A surface rich in lysine and arginine, with hydrophobic patches and a few glutamates among them, poses a problem of matching. A binder must cover the nonpolar parts while finding partners for any polar groups it takes out of water. The target here presents such a surface. It is a protein, or possibly one domain of it, from a protein/DNA complex, described as having a catalytic motif and a helix-turn-helix motif.

The target sequence is: MKKKKKKEPPLKTNKYRGEKWFPLLGHEKMYEISDYGRLKQIRTSSGQLIKIIQKGIKLKRNGRKELIVNVVSPKTGIANYVPLRFLMEMQFFDRQYVKPIDGDYTNLKLSNLVLVKIKKRTAIAKELL

The starting design, an 82-residue minibinder, is: DDEDDDDALFGGLPPPARRLLRRVARELGLPSGPLSARQAMRLAVRAVKAARREGVSVLQVLAFAENQGLNPWEVMEVAEAQ

This is the structural model for those sequences.
């Protein structure tokens, strides 16, 4: 019986027009993150692209989809499965909470993210400080 | 032979973070069920500090905190100030 080869979809290009890449804070030797909300692994010695990190999807209880990525800590070797939004918040928003303009938490282009202004600390945070 | 409940609070976490969070929750005397915002904040802040000391992923603790309805960056601010 002859085995038919499955036709794979074409791979997406690795470039978006005008996309800028930045060393990922805290993981600068292993990863870069872009203003289009993409994450790539680089070779430490050369900065050469190894791969674009695949994004997992997590469905939250409220129906919100969130992108999850695996980032390996260079000091410990431990995998961190974190929202890609966290990395965008750390990298581009000085560790401040953001929300997507279009309401789609899988669209993490920098142009689609705005700060959620928390005008004052929660009462619980004030109490603990 | 210990408590083998897949803890609804911690069950989706990698084992090191799960063990740390369960330990800290027990130290704080927290219930095994849903946490109030105050309880969740106390747990998250203590757990971030413990994670930093013990080499457990702080990002995993922050993800847990957000799933509890907390602002993860407020948790970090409090933990760093203490």

Every structure and every effect on binding below is computed by a structure prediction model, and none is measured. Each candidate is made from the current lead, the best design so far, and compared with it.

We begin with A37S/V78P. In the starting binder, Ala37 on helix 3 grazes the target's Ile124, while Val78 on helix 5 rests against the target's Ala125, Leu128 and Leu129. Introducing the pair lowers the predicted affinity. The model cannot place this candidate reliably, so there are no new contacts to read. Proline may distort helix 5, but its effect cannot be separated from the serine's.

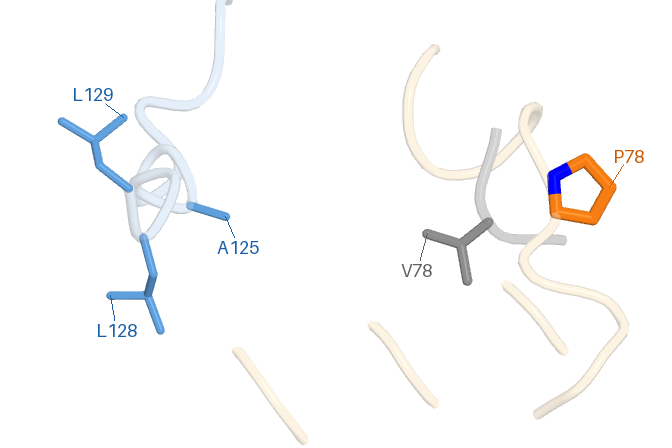
V78P is shown near Ala125, Leu128 and Leu129, with the old side chain gray, the new one orange and target residues blue. In every panel, a dashed line is a polar contact in that particular model; the text follows the consensus of the predictions, so the two can differ.

N67P changes a helix 4 asparagine that lightly brushes the target's Lys58 and Lys60. This candidate is predicted to be a far worse binder. Its position on the target is uncertain. Proline lacks the amide hydrogen that helical hydrogen bonding needs, so damage to helix 4 is a reasonable inference.

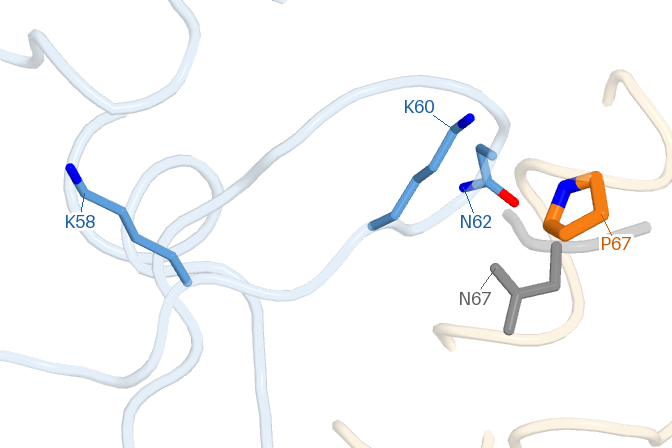
N67P is shown with the target's Lys58, Lys60 and Asn62.

R38K/M76D alters the binder's Arg38, on helix 3, which forms a salt bridge with target Glu127, and its Met76, on helix 5, which just reaches target Arg95. Once both substitutions are made, the binder is expected to grip more loosely than the current lead. No dependable arrangement emerges. Lysine may reproduce arginine's geometry poorly, or aspartate may destabilize helix 5.

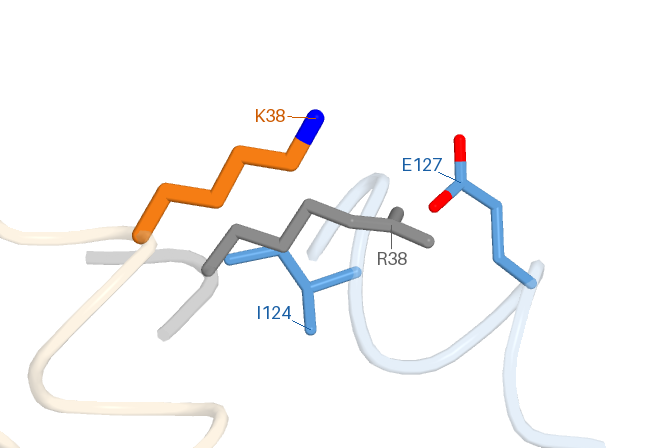
R38K appears beside the target's Ile124 and Glu127.

In N71I/E80Y, the binder gives up Asn71, a loop residue skimming target Tyr97 and Ile118, and Glu80, a helix 5 residue salt-bridged to target Arg95. Relative to the current lead, predicted binding deteriorates sharply. The complex cannot be modelled with confidence. Tyrosine cannot supply the lost negative charge, although the loop substitution may matter as much.

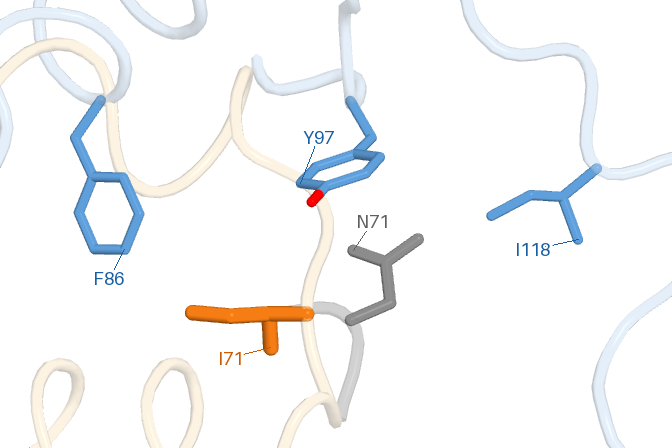
N71I is shown near target Phe86, Tyr97 and Ile118, with the candidate laid onto the earlier design's pose.

Now consider Q60D/W73Y. The binder's Gln60, on helix 4, hydrogen-bonds to the backbone of target Tyr81. Its Trp73, on helix 5, lies among the target's Phe86, Glu89, Met90, Arg95 and Gln96, and hydrogen-bonds to Glu89. The computed outcome is a large loss of binding. With no reliable placement, we can only suggest that aspartate cannot donate a hydrogen bond as glutamine can, and that tyrosine covers less surface than tryptophan.

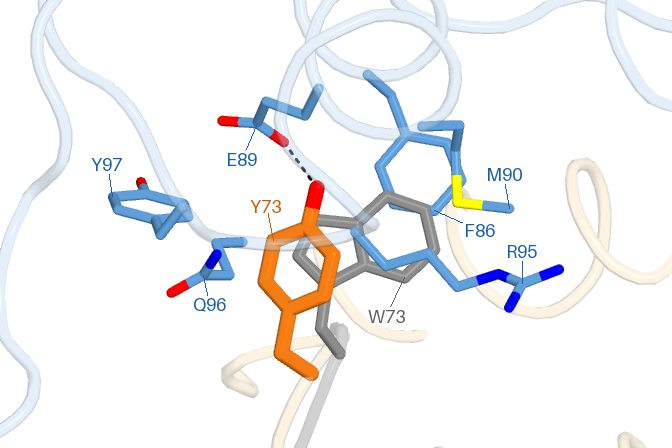
W73Y is shown among the target's Phe86, Glu89, Met90, Arg95, Gln96 and Tyr97.

W73Y/V78L combines the same tryptophan substitution with a change to the valine that meets target Ala125, Leu128 and Leu129. Introducing them greatly reduces the predicted affinity. Again the binding geometry is unresolved. Both candidates carrying W73Y fare badly, which casts suspicion on losing the indole ring, but neither tests that substitution alone.

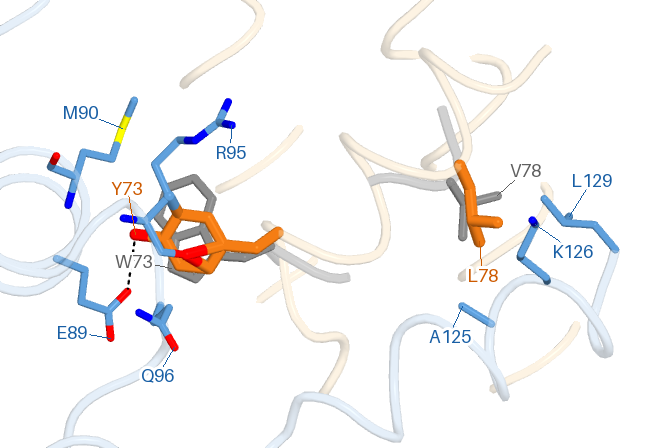
W73Y/V78L is shown with target residues including Glu89, Met90, Arg95, Ala125 and Leu129.

Q60Y changes only the glutamine that bonds to the backbone of target Tyr81. The prediction is a weaker binder. It has no trustworthy placement, but the result suggests that a bulky ring is a poor stand-in for a slender, flexible amide here. The starting design remains the current lead.

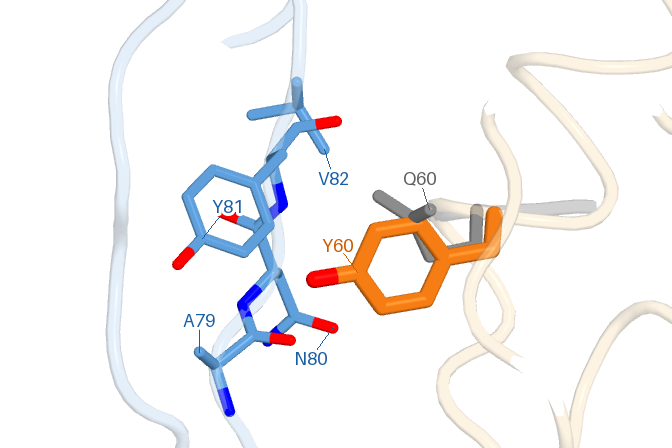
Q60Y is shown near target Ala79, Asn80, Tyr81 and Val82, with the candidate laid onto the earlier design's pose.

P14N replaces a loop proline that has no steady contact with the target. Once it is made, the binder is expected to hold the target more tightly than the current lead does. Asn14 hydrogen-bonds to target Asn80 and to the backbone of target Ala79, probably giving this loop an anchor. Elsewhere, binder Ser57 settles against target Asn80 and binder Glu77 against target Arg121, while binder Val78 loses contact with target Leu128. P14N is carried forward.

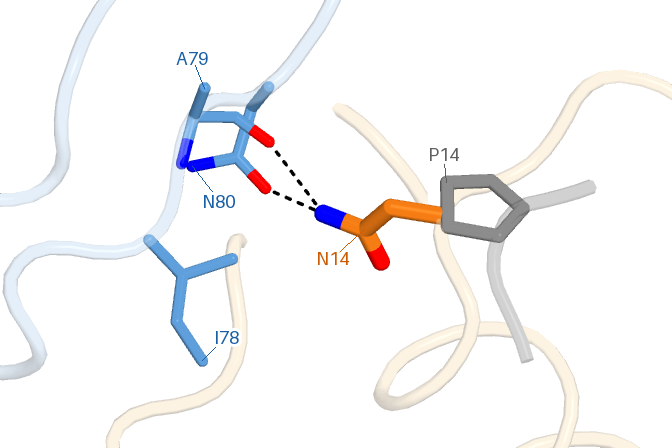
P14N appears beside the target's Ile78, Ala79 and Asn80.

E66D shortens an acid on helix 4. The binder's Glu66 forms salt bridges with target Lys60 and Arg85, leans on Phe86 and hydrogen-bonds to Tyr97, but it also sits near the target's own Glu66, a like charge. Against the current lead, modelled binding improves. Asp66 keeps the salt bridges, the packing and the acidic neighbour, and loses the Tyr97 bond. Binder Asn67 gains a hydrogen bond to target Lys58, and binder Ser57 trades packing for a hydrogen bond to target Asn80. The shorter acid may let the helix seat better, though its own contacts do not explain the gain. E66D is kept.

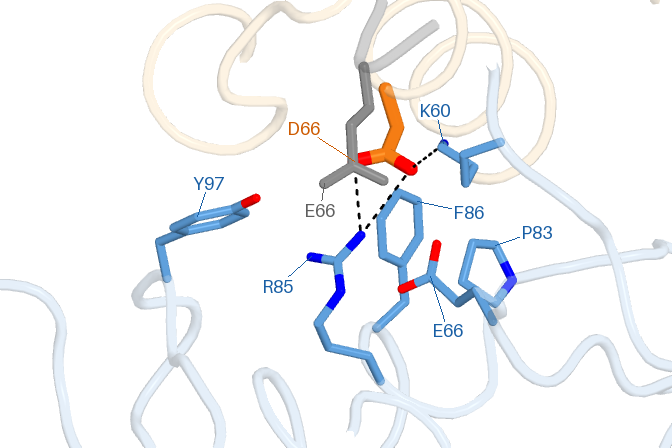
E66D is shown with the target's Lys60, Glu66, Pro83, Arg85, Phe86 and Tyr97.

L62P replaces a helix 4 leucine that lies against target Phe86. The predicted outcome is a loss of binding. Pro62 still touches Phe86, so the cost probably comes from strain in the helix or a poorer fit to the ring.

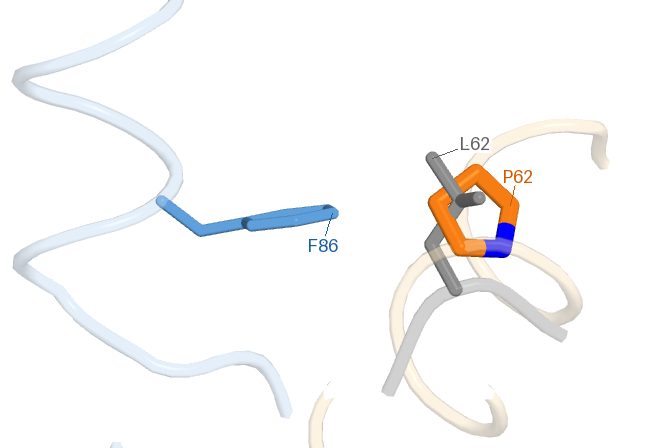
L62P is shown next to the target's Phe86.

S57N changes the loop serine that hydrogen-bonds to target Asn80. Introducing it leaves the predicted affinity about the same. Asn57 rests on Asn80 and bonds to target Ser73 instead, apparently an even exchange. The current lead keeps its serine.

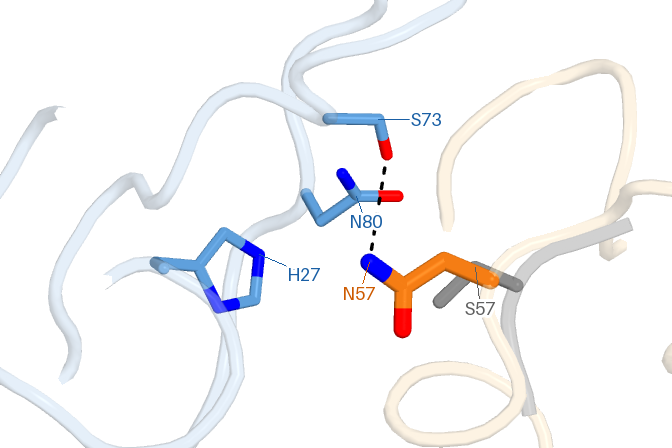
S57N appears with the target's His27, Ser73 and Asn80.

N67E/E77D involves helices 4 and 5. The binder's Asn67 hydrogen-bonds to target Lys58 and, through its own backbone, to target Arg61, while its Glu77 forms a salt bridge with target Arg121. This candidate is predicted to be a better binder. Glu67 makes a salt bridge with Lys58, lies along target Lys60 and bonds to the backbone of Arg61, whereas Asp77 scarcely reaches Arg121. Binder Ala63 now meets target Pro83, though the hydrogen bonds from Asn14 to target Ala79 and from Ser57 to target Asn80 disappear. An acid beside these lysines is a plausible benefit, but neither substitution is isolated. Both are carried forward.

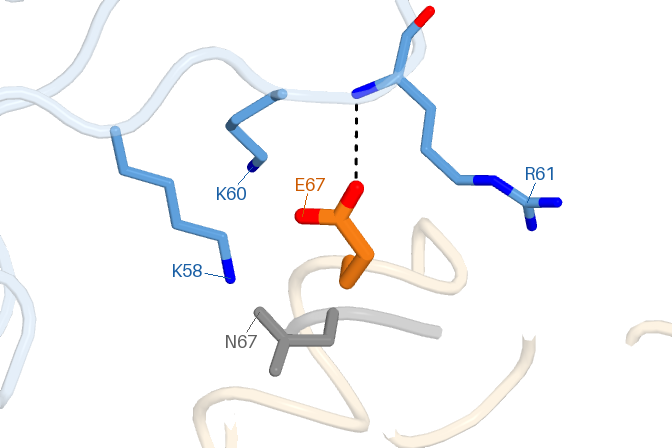
N67E is shown with the target's Lys58, Lys60 and Arg61.

E74I replaces a helix 5 glutamate that hydrogen-bonds to both the backbone and side chain of target Thr122 and fits against Thr122 and Ala125. With this substitution, the expected grip is looser than the current lead's. Ile74 only grazes Ala125. Binder Met41 also loses contact with target Ile124, and binder Gln82 its bond to the backbone of target Leu128. The glutamate probably helps hold this whole stretch of the target in register.

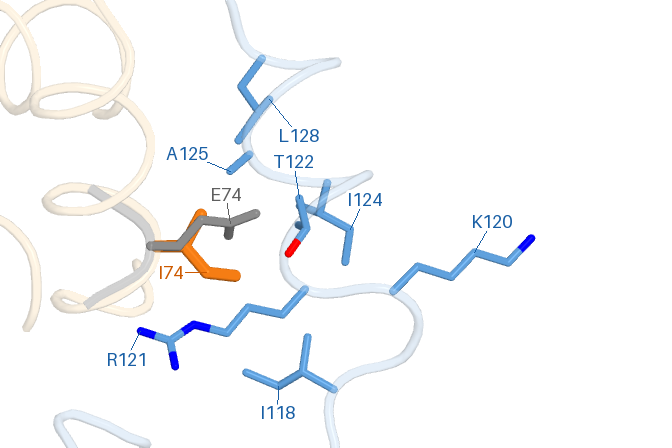
E74I is shown with target residues including Arg121, Thr122, Ile124, Ala125 and Leu128.

R38F changes the helix 3 arginine paired with target Glu127. Relative to the current lead, computed binding deteriorates. Phe38 lies against target Glu127 and Leu128, and target Arg61 gains a hydrogen bond to the backbone of binder Ala8 and a salt bridge with binder Glu67. These additions apparently do not repay the loss of arginine, a reading consistent with R38K/M76D.

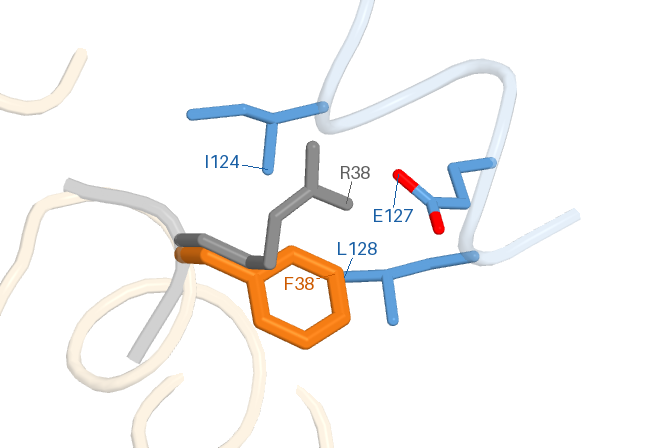
R38F appears beside the target's Ile124, Glu127 and Leu128.

N14D/P72D alters the loop asparagine bonded to target Asn80 and a helix 5 proline resting on target Phe86 and Tyr97. The modelled outcome is weaker binding. Asp14 keeps the Asn80 bond. Asp72 keeps Phe86 but loses Tyr97 and sits near target Glu89, and binder Glu67 loses its salt bridge to target Lys58, although some contacts form elsewhere. Repulsion from Glu89 is a likely contributor, but Asp14 may share the blame.

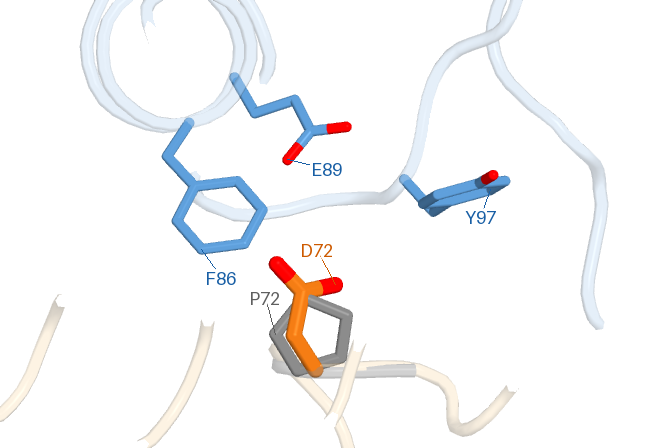
P72D is shown with the target's Phe86, Glu89 and Tyr97.

S57N now returns in a lead whose Ser57 makes only glancing contact with target Asn80. Introducing it leaves the predicted affinity essentially unchanged. Asn57 both touches and hydrogen-bonds to Asn80, binder Asn14 regains its bond to target Ala79, and binder Met76 meets target Arg95. The extra contacts bring no clear benefit, perhaps because polar groups must shed water to pair. The substitution is not kept.

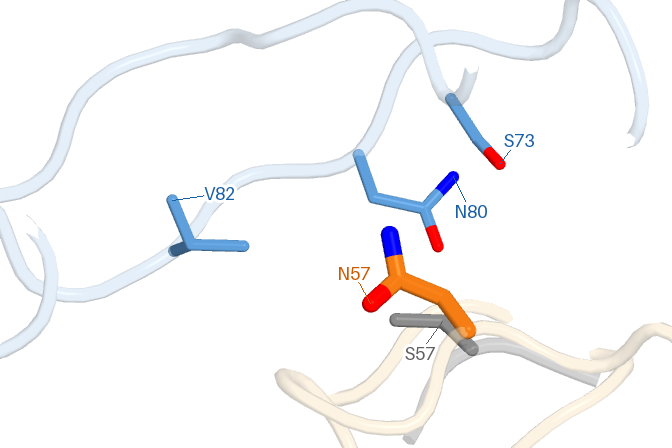
S57N is shown with the target's Ser73, Asn80 and Val82.

N14H replaces the loop asparagine that hydrogen-bonds to target Asn80. The model predicts a worse binder. His14 touches Asn80 without bonding to it, which suggests, as P14N does, that the hydrogen bond gives this position its value.

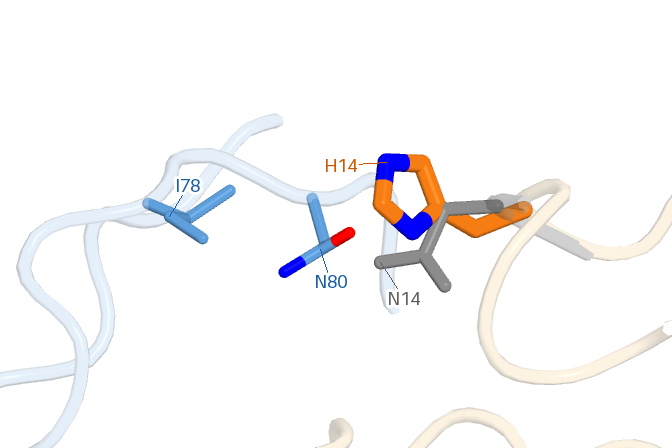
N14H appears beside the target's Ile78 and Asn80.

The best design overall is therefore P14N/E66D/N67E/E77D. It is predicted to bind far better than the starting design, and its interface is modelled with confidence.

Its sequence is: DDEDDDDALFGGLNPPARRLLRRVARELGLPSGPLSARQAMRLAVRAVKAARREGVSVLQVLAFADEQGLNPWEVMDVAEAQ

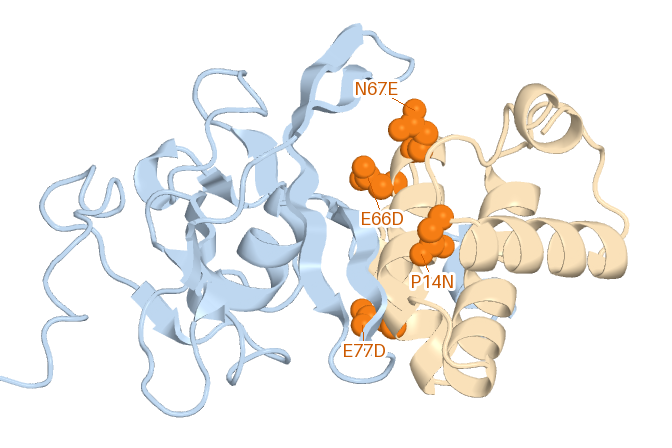
The whole final complex is shown with the target pale blue, the binder pale orange and the side chains that differ from the start as orange spheres.

For this target, the predictions favor hydrophobic packing bordered by well-placed polar groups. The binder's Leu62, Pro72 and Trp73 gather around target Phe86, while its Met41 and Val78 cover target Ala125 and Leu128. On helix 4, the favored design has a short acid at position 66 for target Lys60 and Arg85, and a glutamate at 67 for target Lys58. Charge is matched locally: binder Glu80 faces target Arg95, but binder Arg38 faces target Glu127. Hydrogen bonding favors asparagine at binder position 14, glutamine at 60 and glutamate at 74, partnering target Asn80, Tyr81 and Thr122 respectively.

The predictions disfavor new prolines within the interface helices, and rings or hydrophobic groups in place of those polar anchors. Less certainly, since the evidence comes from paired substitutions, they also disfavor shrinking the binder's Trp73 or placing an acid at position 72, beside the target's Glu89.